Substitutions in a minibinder against a DUF2383 domain protein

The target was a DUF2383 domain-containing protein from Cytophagales.

Target sequence: MKFPSLSQLKKELAYHSEKELIELIAELSKFSRDNKAYLFFKLHEKDNPGLFLEMAKEELELEFQKANTQHGYYAKKSAQAIRRKMNKLLKLNKKKEDQAELILFFCERLKEYGYLAHRHPVIQHLYEIQIRKAEKLISGLHEDLQYDFQEKMRELA

Starting binder sequence: NEKIKKIMEIMDDMYDAEPGFQEDVEDVLENGDGNGDDIEDLLEMFLRFLERSLQKIVEILRQQ

Co-folded model of the target and the binder:
Amino acid sequence: MKFPSLSQLKKELAYHSEKELIELIAELSKFSRDNKAYLFFKLHEKDNPGLFLEMAKEELELEFQKANTQHGYYAKKSAQAIRRKMNKLLKLNKKKEDQAELILFFCERLKEYGYLAHRHPVIQHLYEIQIRKAEKLISGLHEDLQYDFQEKMRELA
Amino acid sequence: NEKIKKIMEIMDDMYDAEPGFQEDVEDVLENGDGNGDDIEDLLEMFLRFLERSLQKIVEILRQQ
């Protein structure tokens, strides 16, 4: 199935009334939970600039609190599952500073909840990947913002 | 057999890590600003993980 370009879609949407567009957006929100979350974030991000980080950090924290980290196998499975949830959240916000902060929060929680103490190869590899991803995001930020991250990176690396 | 059990656990871990590597590569490609350096870094890190895993298997085999 071939789909039109974004430019052509915009032209077609312009023929619809405001009421018709609201209904179409509502249908998109019903189509997937990710679409609904994305719309919610976009509608409120201007009035609440900390909304993404507050919501994302709380969601990850709940997952960390539920995890069984007493055994290396379960810690591995938990870390992989929480990483997948974090990656879904990162799709909602492409601001590099917010993404870096969430990734570093995830790394900090892995450390504080004892995941790294197992010295499990898969967990260590997963951690190293996230640290590298955060480093690349931070390197693309304005110099003032890069400076704000330097101490946290040193503590986690 | 304890040796075989340890080796199979290492092999399972290598197998479990491969989907994460694929997901990381797909994320770089989807964002549209990924470049060859980012993918090369991911590959190098994954290959180093595999190398360490294989070295551990060799060490286990040499214990007798």

All structures and changes in binding described here were predicted by computation, and none was measured.

Round 1 made D13V, D16I and N31H in the first helix of the starting binder, which served as the initial baseline. D13 and D16 had formed salt bridges with target K76, D13 had also rested against target V122, and N31 had hydrogen-bonded to target K94. The predicted effect was much weaker binding. The variant could not be placed reliably on the target, so its contacts were unknown. Removing both acids beside K76 was a plausible cause, but the substitutions could not be judged separately.

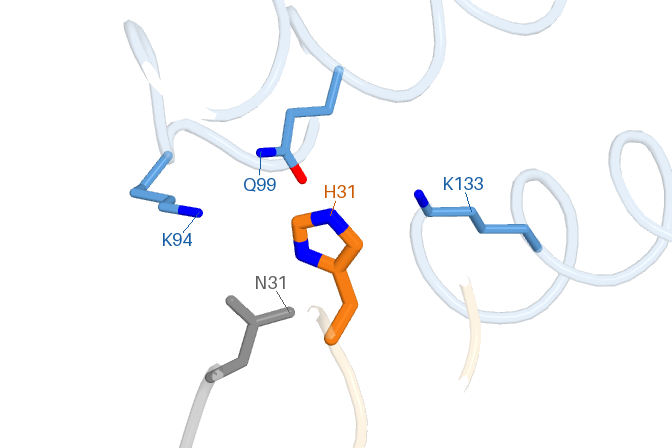
N31H, with the variant overlaid on the earlier design's pose near K94, Q99 and K133, showing the old side chain in gray, the new one in orange and target residues in blue. Dashes in these pictures mark polar contacts in a single prediction; the description keeps to bonds found in a majority of the models.

Round 2 made F46S in the binder's second helix, where the phenylalanine had only grazed target H125. The substitution was expected to weaken binding. Serine grazed H125 too, and binder D16 settled against target K76, so the contacts did not explain the loss. The large ring may have helped hold the binder's own helices together.

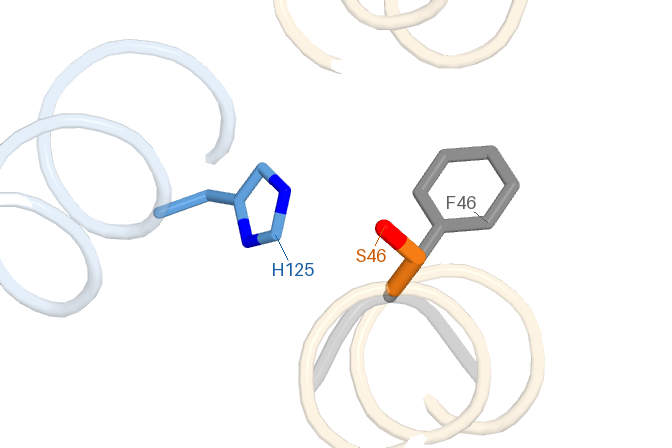
F46S beside target H125.

Round 3 combined D13E, D37Y and L42Y. D13 had contacted target K76 and V122, while on the second helix D37 had brushed target K136 and L42 had leaned on target I129. In the prediction, the target was bound about as well as by the baseline. E13 gave up the salt bridge and lay against target P121 and V122, Y37 lay along target R132, K133 and K136, and Y42 hydrogen-bonded to K133. Binder E23 and D27 gained salt bridges, while N31, D38 and D41 lost polar contacts. Gains and losses apparently cancelled, and the baseline was kept.

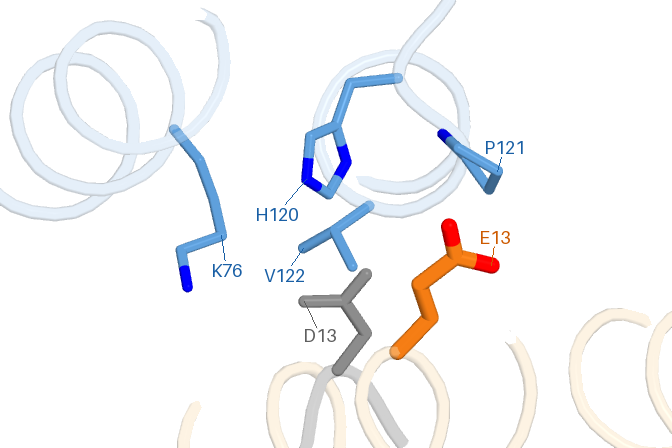
D13E with target K76, H120, P121 and V122.

Round 4 made G20I in the first helix, where the glycine had made only marginal contact with target R83. Once it was introduced, the modelled interaction strengthened. Isoleucine packed against target Q80 and L126, and binder E23 gained a salt bridge to target R84, although binder L42 and R52 lost their contacts with target I129 and E128. The nonpolar side chain probably filled space that glycine had left empty, and isoleucine also suits a helix better than glycine does. This variant became the baseline.

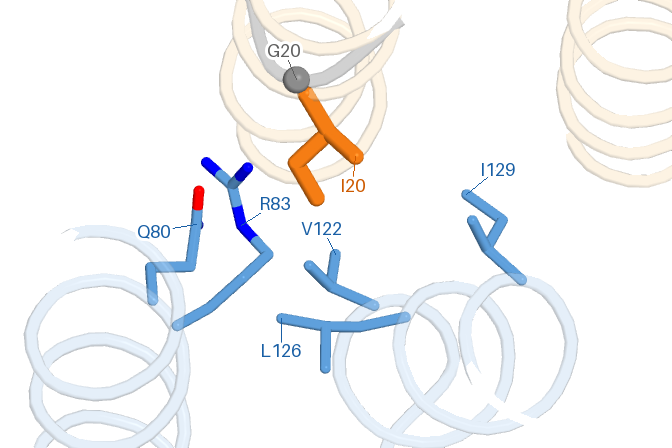
G20I among target Q80, R83, V122, L126 and I129.

Round 5 made Q22I, at a first-helix position with no persistent contact with the target. Predicted binding strength seemed level with the baseline. Isoleucine did not engage the target either, and was not kept. A nonpolar side chain presumably had little to offer with no target surface to cover.

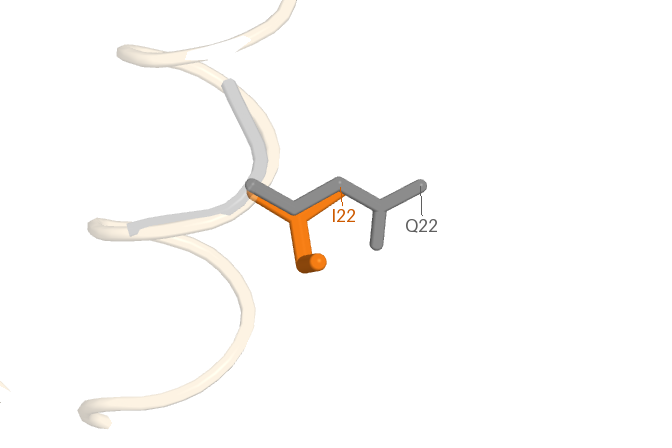
Q22I, with no target residue near enough to be drawn.

Round 6 made F46Q, again replacing the ring that had grazed target H125. The likely effect, as computed, was weaker binding. Glutamine formed a hydrogen bond to H125, yet the variant was set aside. With both serine and glutamine faring worse, the position appeared to need phenylalanine's nonpolar bulk, perhaps for the binder's own packing, more than a polar link to the target.

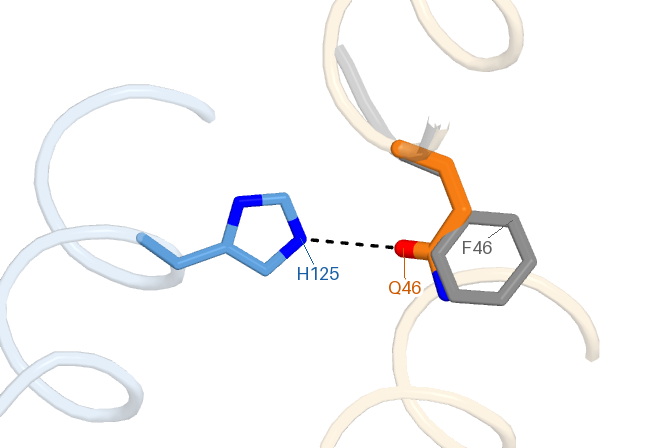
F46Q beside target H125.

Round 7 made D24L in the first helix, where the aspartate had formed a salt bridge with target R83. This was predicted to make binding far weaker. Leucine lay against target I129 and K133 instead. Binder D16, I20 and E23 picked up other contacts, but E23 lost its salt bridge to target R84. The new packing apparently could not repay the loss of charge pairing with these arginines, and D24 stayed.

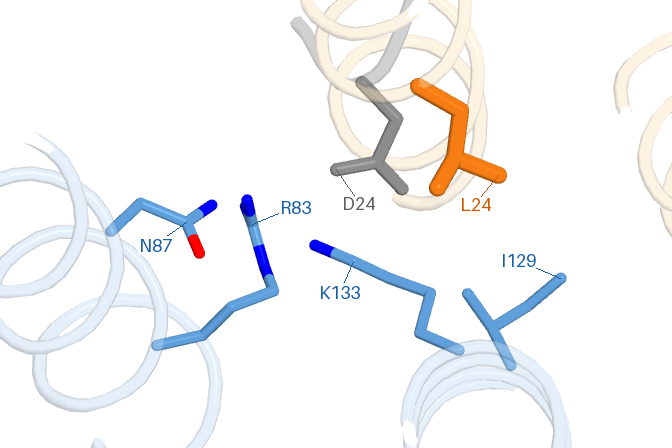
D24L with target R83, N87, I129 and K133.

Round 8 made D27S, a turn further along that helix, where the aspartate had just reached target K91. The target was expected to be bound about as well as by the baseline. Serine made no lasting contact. Binder R52 regained its salt bridge to target E128, and binder F49 slipped off target V122. Unlike D24, this acid seemed to contribute little, and the baseline stood.

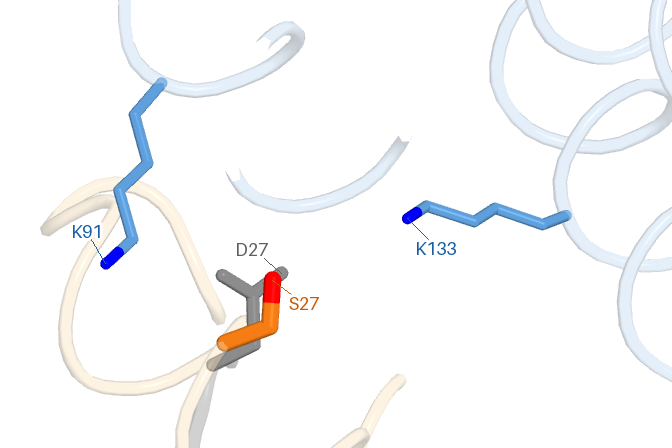
D27S near target K91 and K133.

Round 9 combined D12E, P19Q and D41E. On the first helix, D12 had made no stable contact and P19 had brushed target R84. On the second, D41 had formed salt bridges with target R132 and K136. With these introduced, the predicted interaction strengthened. The longer E12 reached target K76 in a salt bridge, Q19 had no regular partner, E41 kept the pairing with R132 and K136, and binder D16 came to rest on target Q80. Longer acids and the removal of a proline from a helix could each have helped, but none was tested alone. All three entered the baseline.

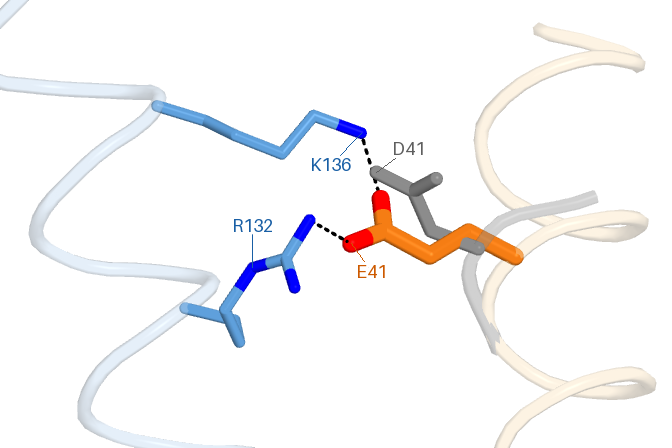
D41E with target R132 and K136.

Round 10 combined I20R, E30D and R48D. I20 had packed against target Q80 and L126, E30 had paired with target K91, and R48 had had no lasting target contact. Computed binding strength was far below that of the baseline. R20 hydrogen-bonded to Q80 but brought its positive charge up against target R83. Neither D30 nor D48 engaged the target, and binder E12 and D16 lost their salt bridges to target K76. Repulsion at a site suited to a nonpolar residue was a likely contributor, though the shortened acid at position 30 may have shared the blame. None was kept.

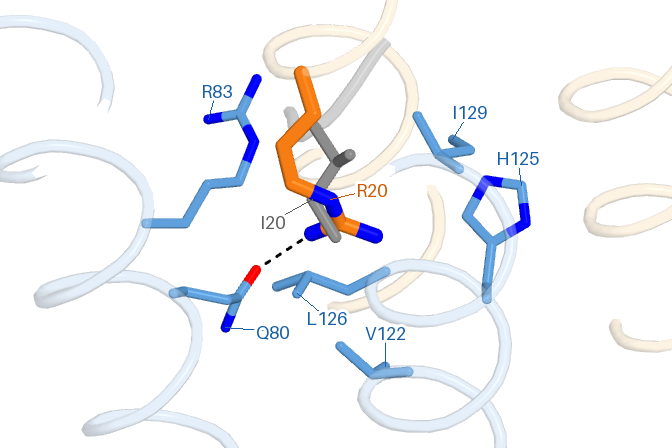
I20R among target Q80, R83, V122, H125, L126 and I129.

Round 11 made D13N, replacing the acid that had paired with target K76 and rested on target V122. The predicted effect was binding neither much stronger nor much weaker. Asparagine, similar in shape but uncharged, kept the V122 contact and lost the salt bridge. With binder E12 and D16 still serving K76, this charge was probably redundant. The baseline did not change.

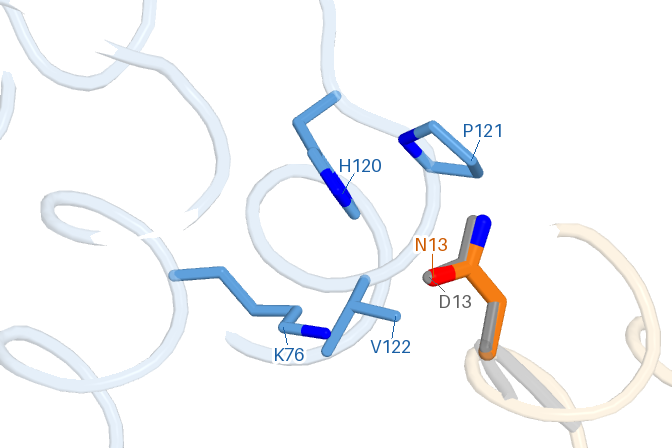
D13N with target K76, H120, P121 and V122.

Round 12 made M45K in the second helix, where methionine had lain across target E128, I129 and R132. The substitution was expected to make little difference to binding. Lysine packed only against R132, while binder E41 added packing there and binder I20 gained a backbone hydrogen bond with target R83. These gains may have offset the reduced coverage, and M45 was retained.

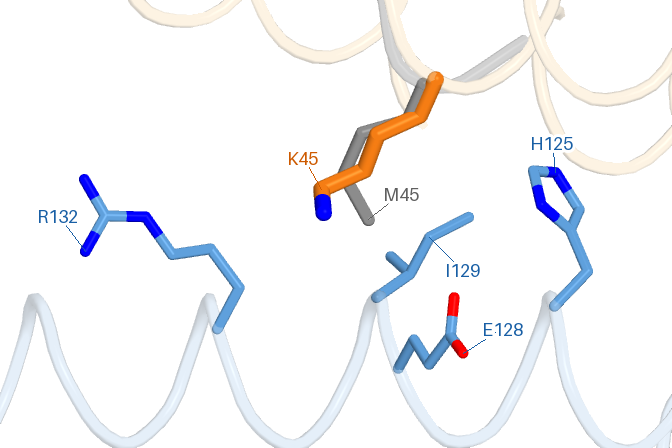
M45K with target H125, E128, I129 and R132.

Round 13 combined D13V, M45H and F46L. D13 had contacted target K76 and V122, M45 had covered target E128, I129 and R132, and F46 had grazed target H125. In the model, the target was bound far worse than by the baseline. V13 lay against target P121 and V122 without a salt bridge, while H45 and L46 touched the same residues as their predecessors. Binder D16 lost contact with target K77 and Q80, and binder F49 with V122. Replacing F46 had been costly before, and V13 had appeared in round 1, so either was suspect, but no single cause was isolated. The variant was dropped.

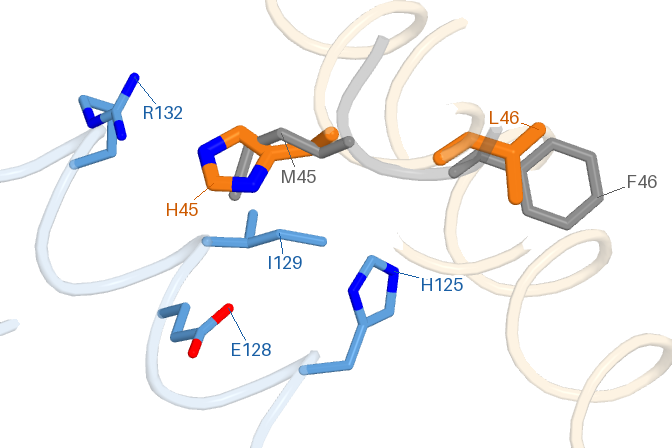
M45H and F46L with target H125, E128, I129 and R132.

Round 14 combined E12L, D38T and F49Y. E12 and D38 had formed salt bridges with target K76 and K136 respectively, and F49, on the second helix, had packed against target P121, V122 and H125. With these introduced, the modelled interaction persisted essentially unaltered. L12 left the target, T38 only brushed K136, and Y49 occupied the same patch as phenylalanine. Each lysine had other binder acids nearby, which may have made the lost charges tolerable. This also cautioned against crediting E12 alone for round 9. The baseline was kept.

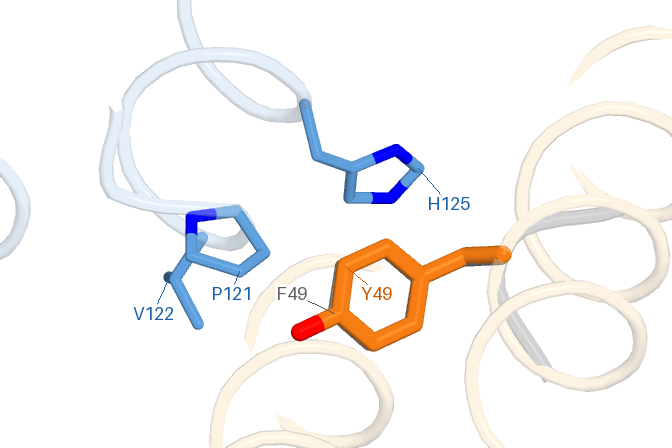
F49Y with target P121, V122 and H125.

Round 15 combined D13H, E23I and N31S along the first helix. D13 had contacted target K76 and V122, E23 had formed salt bridges with target R83 and R84, and N31 had hydrogen-bonded to target K94. Predicted binding strength fell far below the baseline. No dependable bound arrangement emerged, so no new contacts could be read. Losing the acid beside the arginines would fit the lesson of D24L, but positions 13 and 31 had also both changed in round 1, and the cause remained open. None was carried forward.

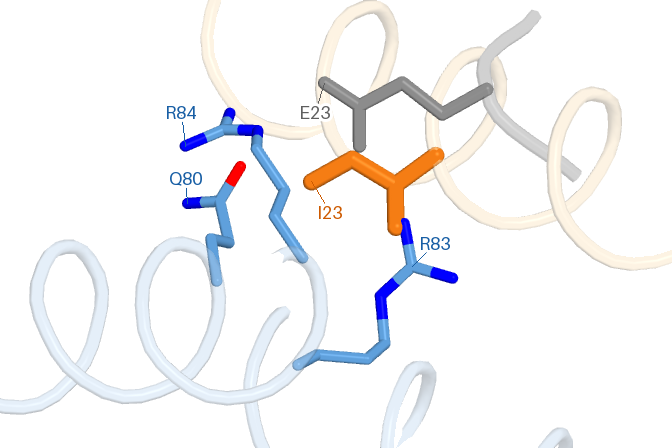
E23I, with the variant overlaid on the earlier design's pose near target Q80, R83 and R84.

Round 16 made F49Y alone, at the ring that had packed against target P121, V122 and H125. Its computed effect was to leave binding about the same. Tyrosine kept those contacts, while binder D27 traded a hydrogen bond to target N87 for a salt bridge with target K133. The patch seemed to accept either aromatic ring, with no benefit from the hydroxyl, and F49 stayed.

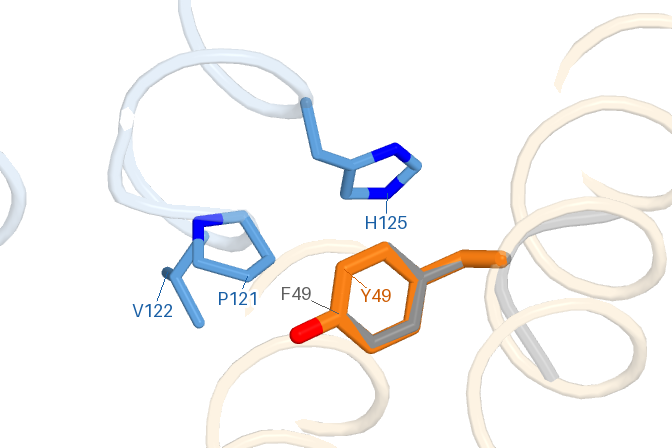
F49Y on its own, with target P121, V122 and H125.

Round 17 made R48N in the second helix, where the arginine had had no persistent partner on the target. This was predicted to make binding essentially no different. Asparagine found no partner either, suggesting that the position lay outside the working interface, and it was not adopted.

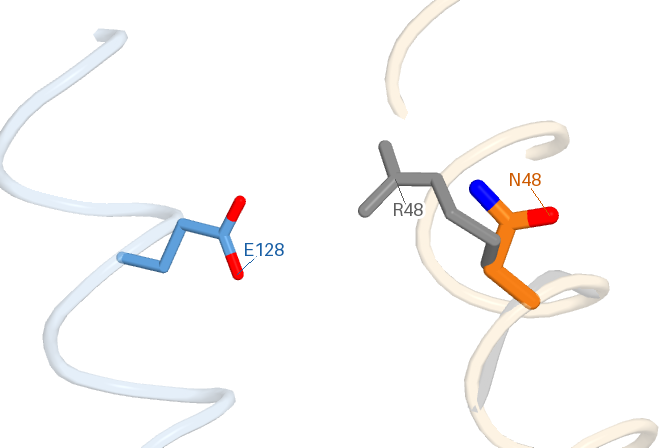
R48N near target E128.

The best design overall was the baseline from round 9, carrying D12E, P19Q, G20I and D41E. It was predicted to bind far better than the starting binder, and its interface was modelled with confidence.

Final binder sequence: NEKIKKIMEIMEDMYDAEQIFQEDVEDVLENGDGNGDDIEELLEMFLRFLERSLQKIVEILRQQ

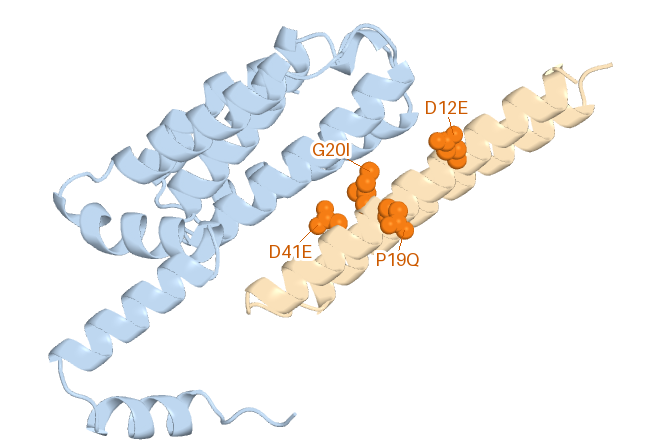
The final complex, with the target in pale blue, the binder in pale orange and the side chains that differ from the start as orange spheres.

Taken together, the predictions favored an acidic binder face against this lysine- and arginine-rich surface, with nonpolar residues at a few sites. On the first helix, the clearest preferences were for a nonpolar side chain such as isoleucine at position 20, against target Q80 and L126, and an acid at position 24, opposite target R83. The favored design also paired E23 with target R83 and R84, the acids at 12, 13 and 16 with target K76, and E30 and N31 with target K91 and K94, although of these only D13 was varied alone. On the second helix, the predictions favored keeping phenylalanine at 46, and accepted either phenylalanine or tyrosine at 49 over target P121, V122 and H125. Acids at 38 and 41 faced target K136, with 41 also reaching R132, and a long side chain at 45, methionine or lysine, lay against R132.

Positions 22, 27 and 48 tolerated the single substitutions tried, and an acid could apparently be spared where its neighbors served the same lysine. The predictions argued against a nonpolar replacement for D24 and a polar replacement for F46. Less certainly, because these changes came in combination, they also argued against a positive charge at 20, the loss of E23, and the removal of several acids around target K76 at once.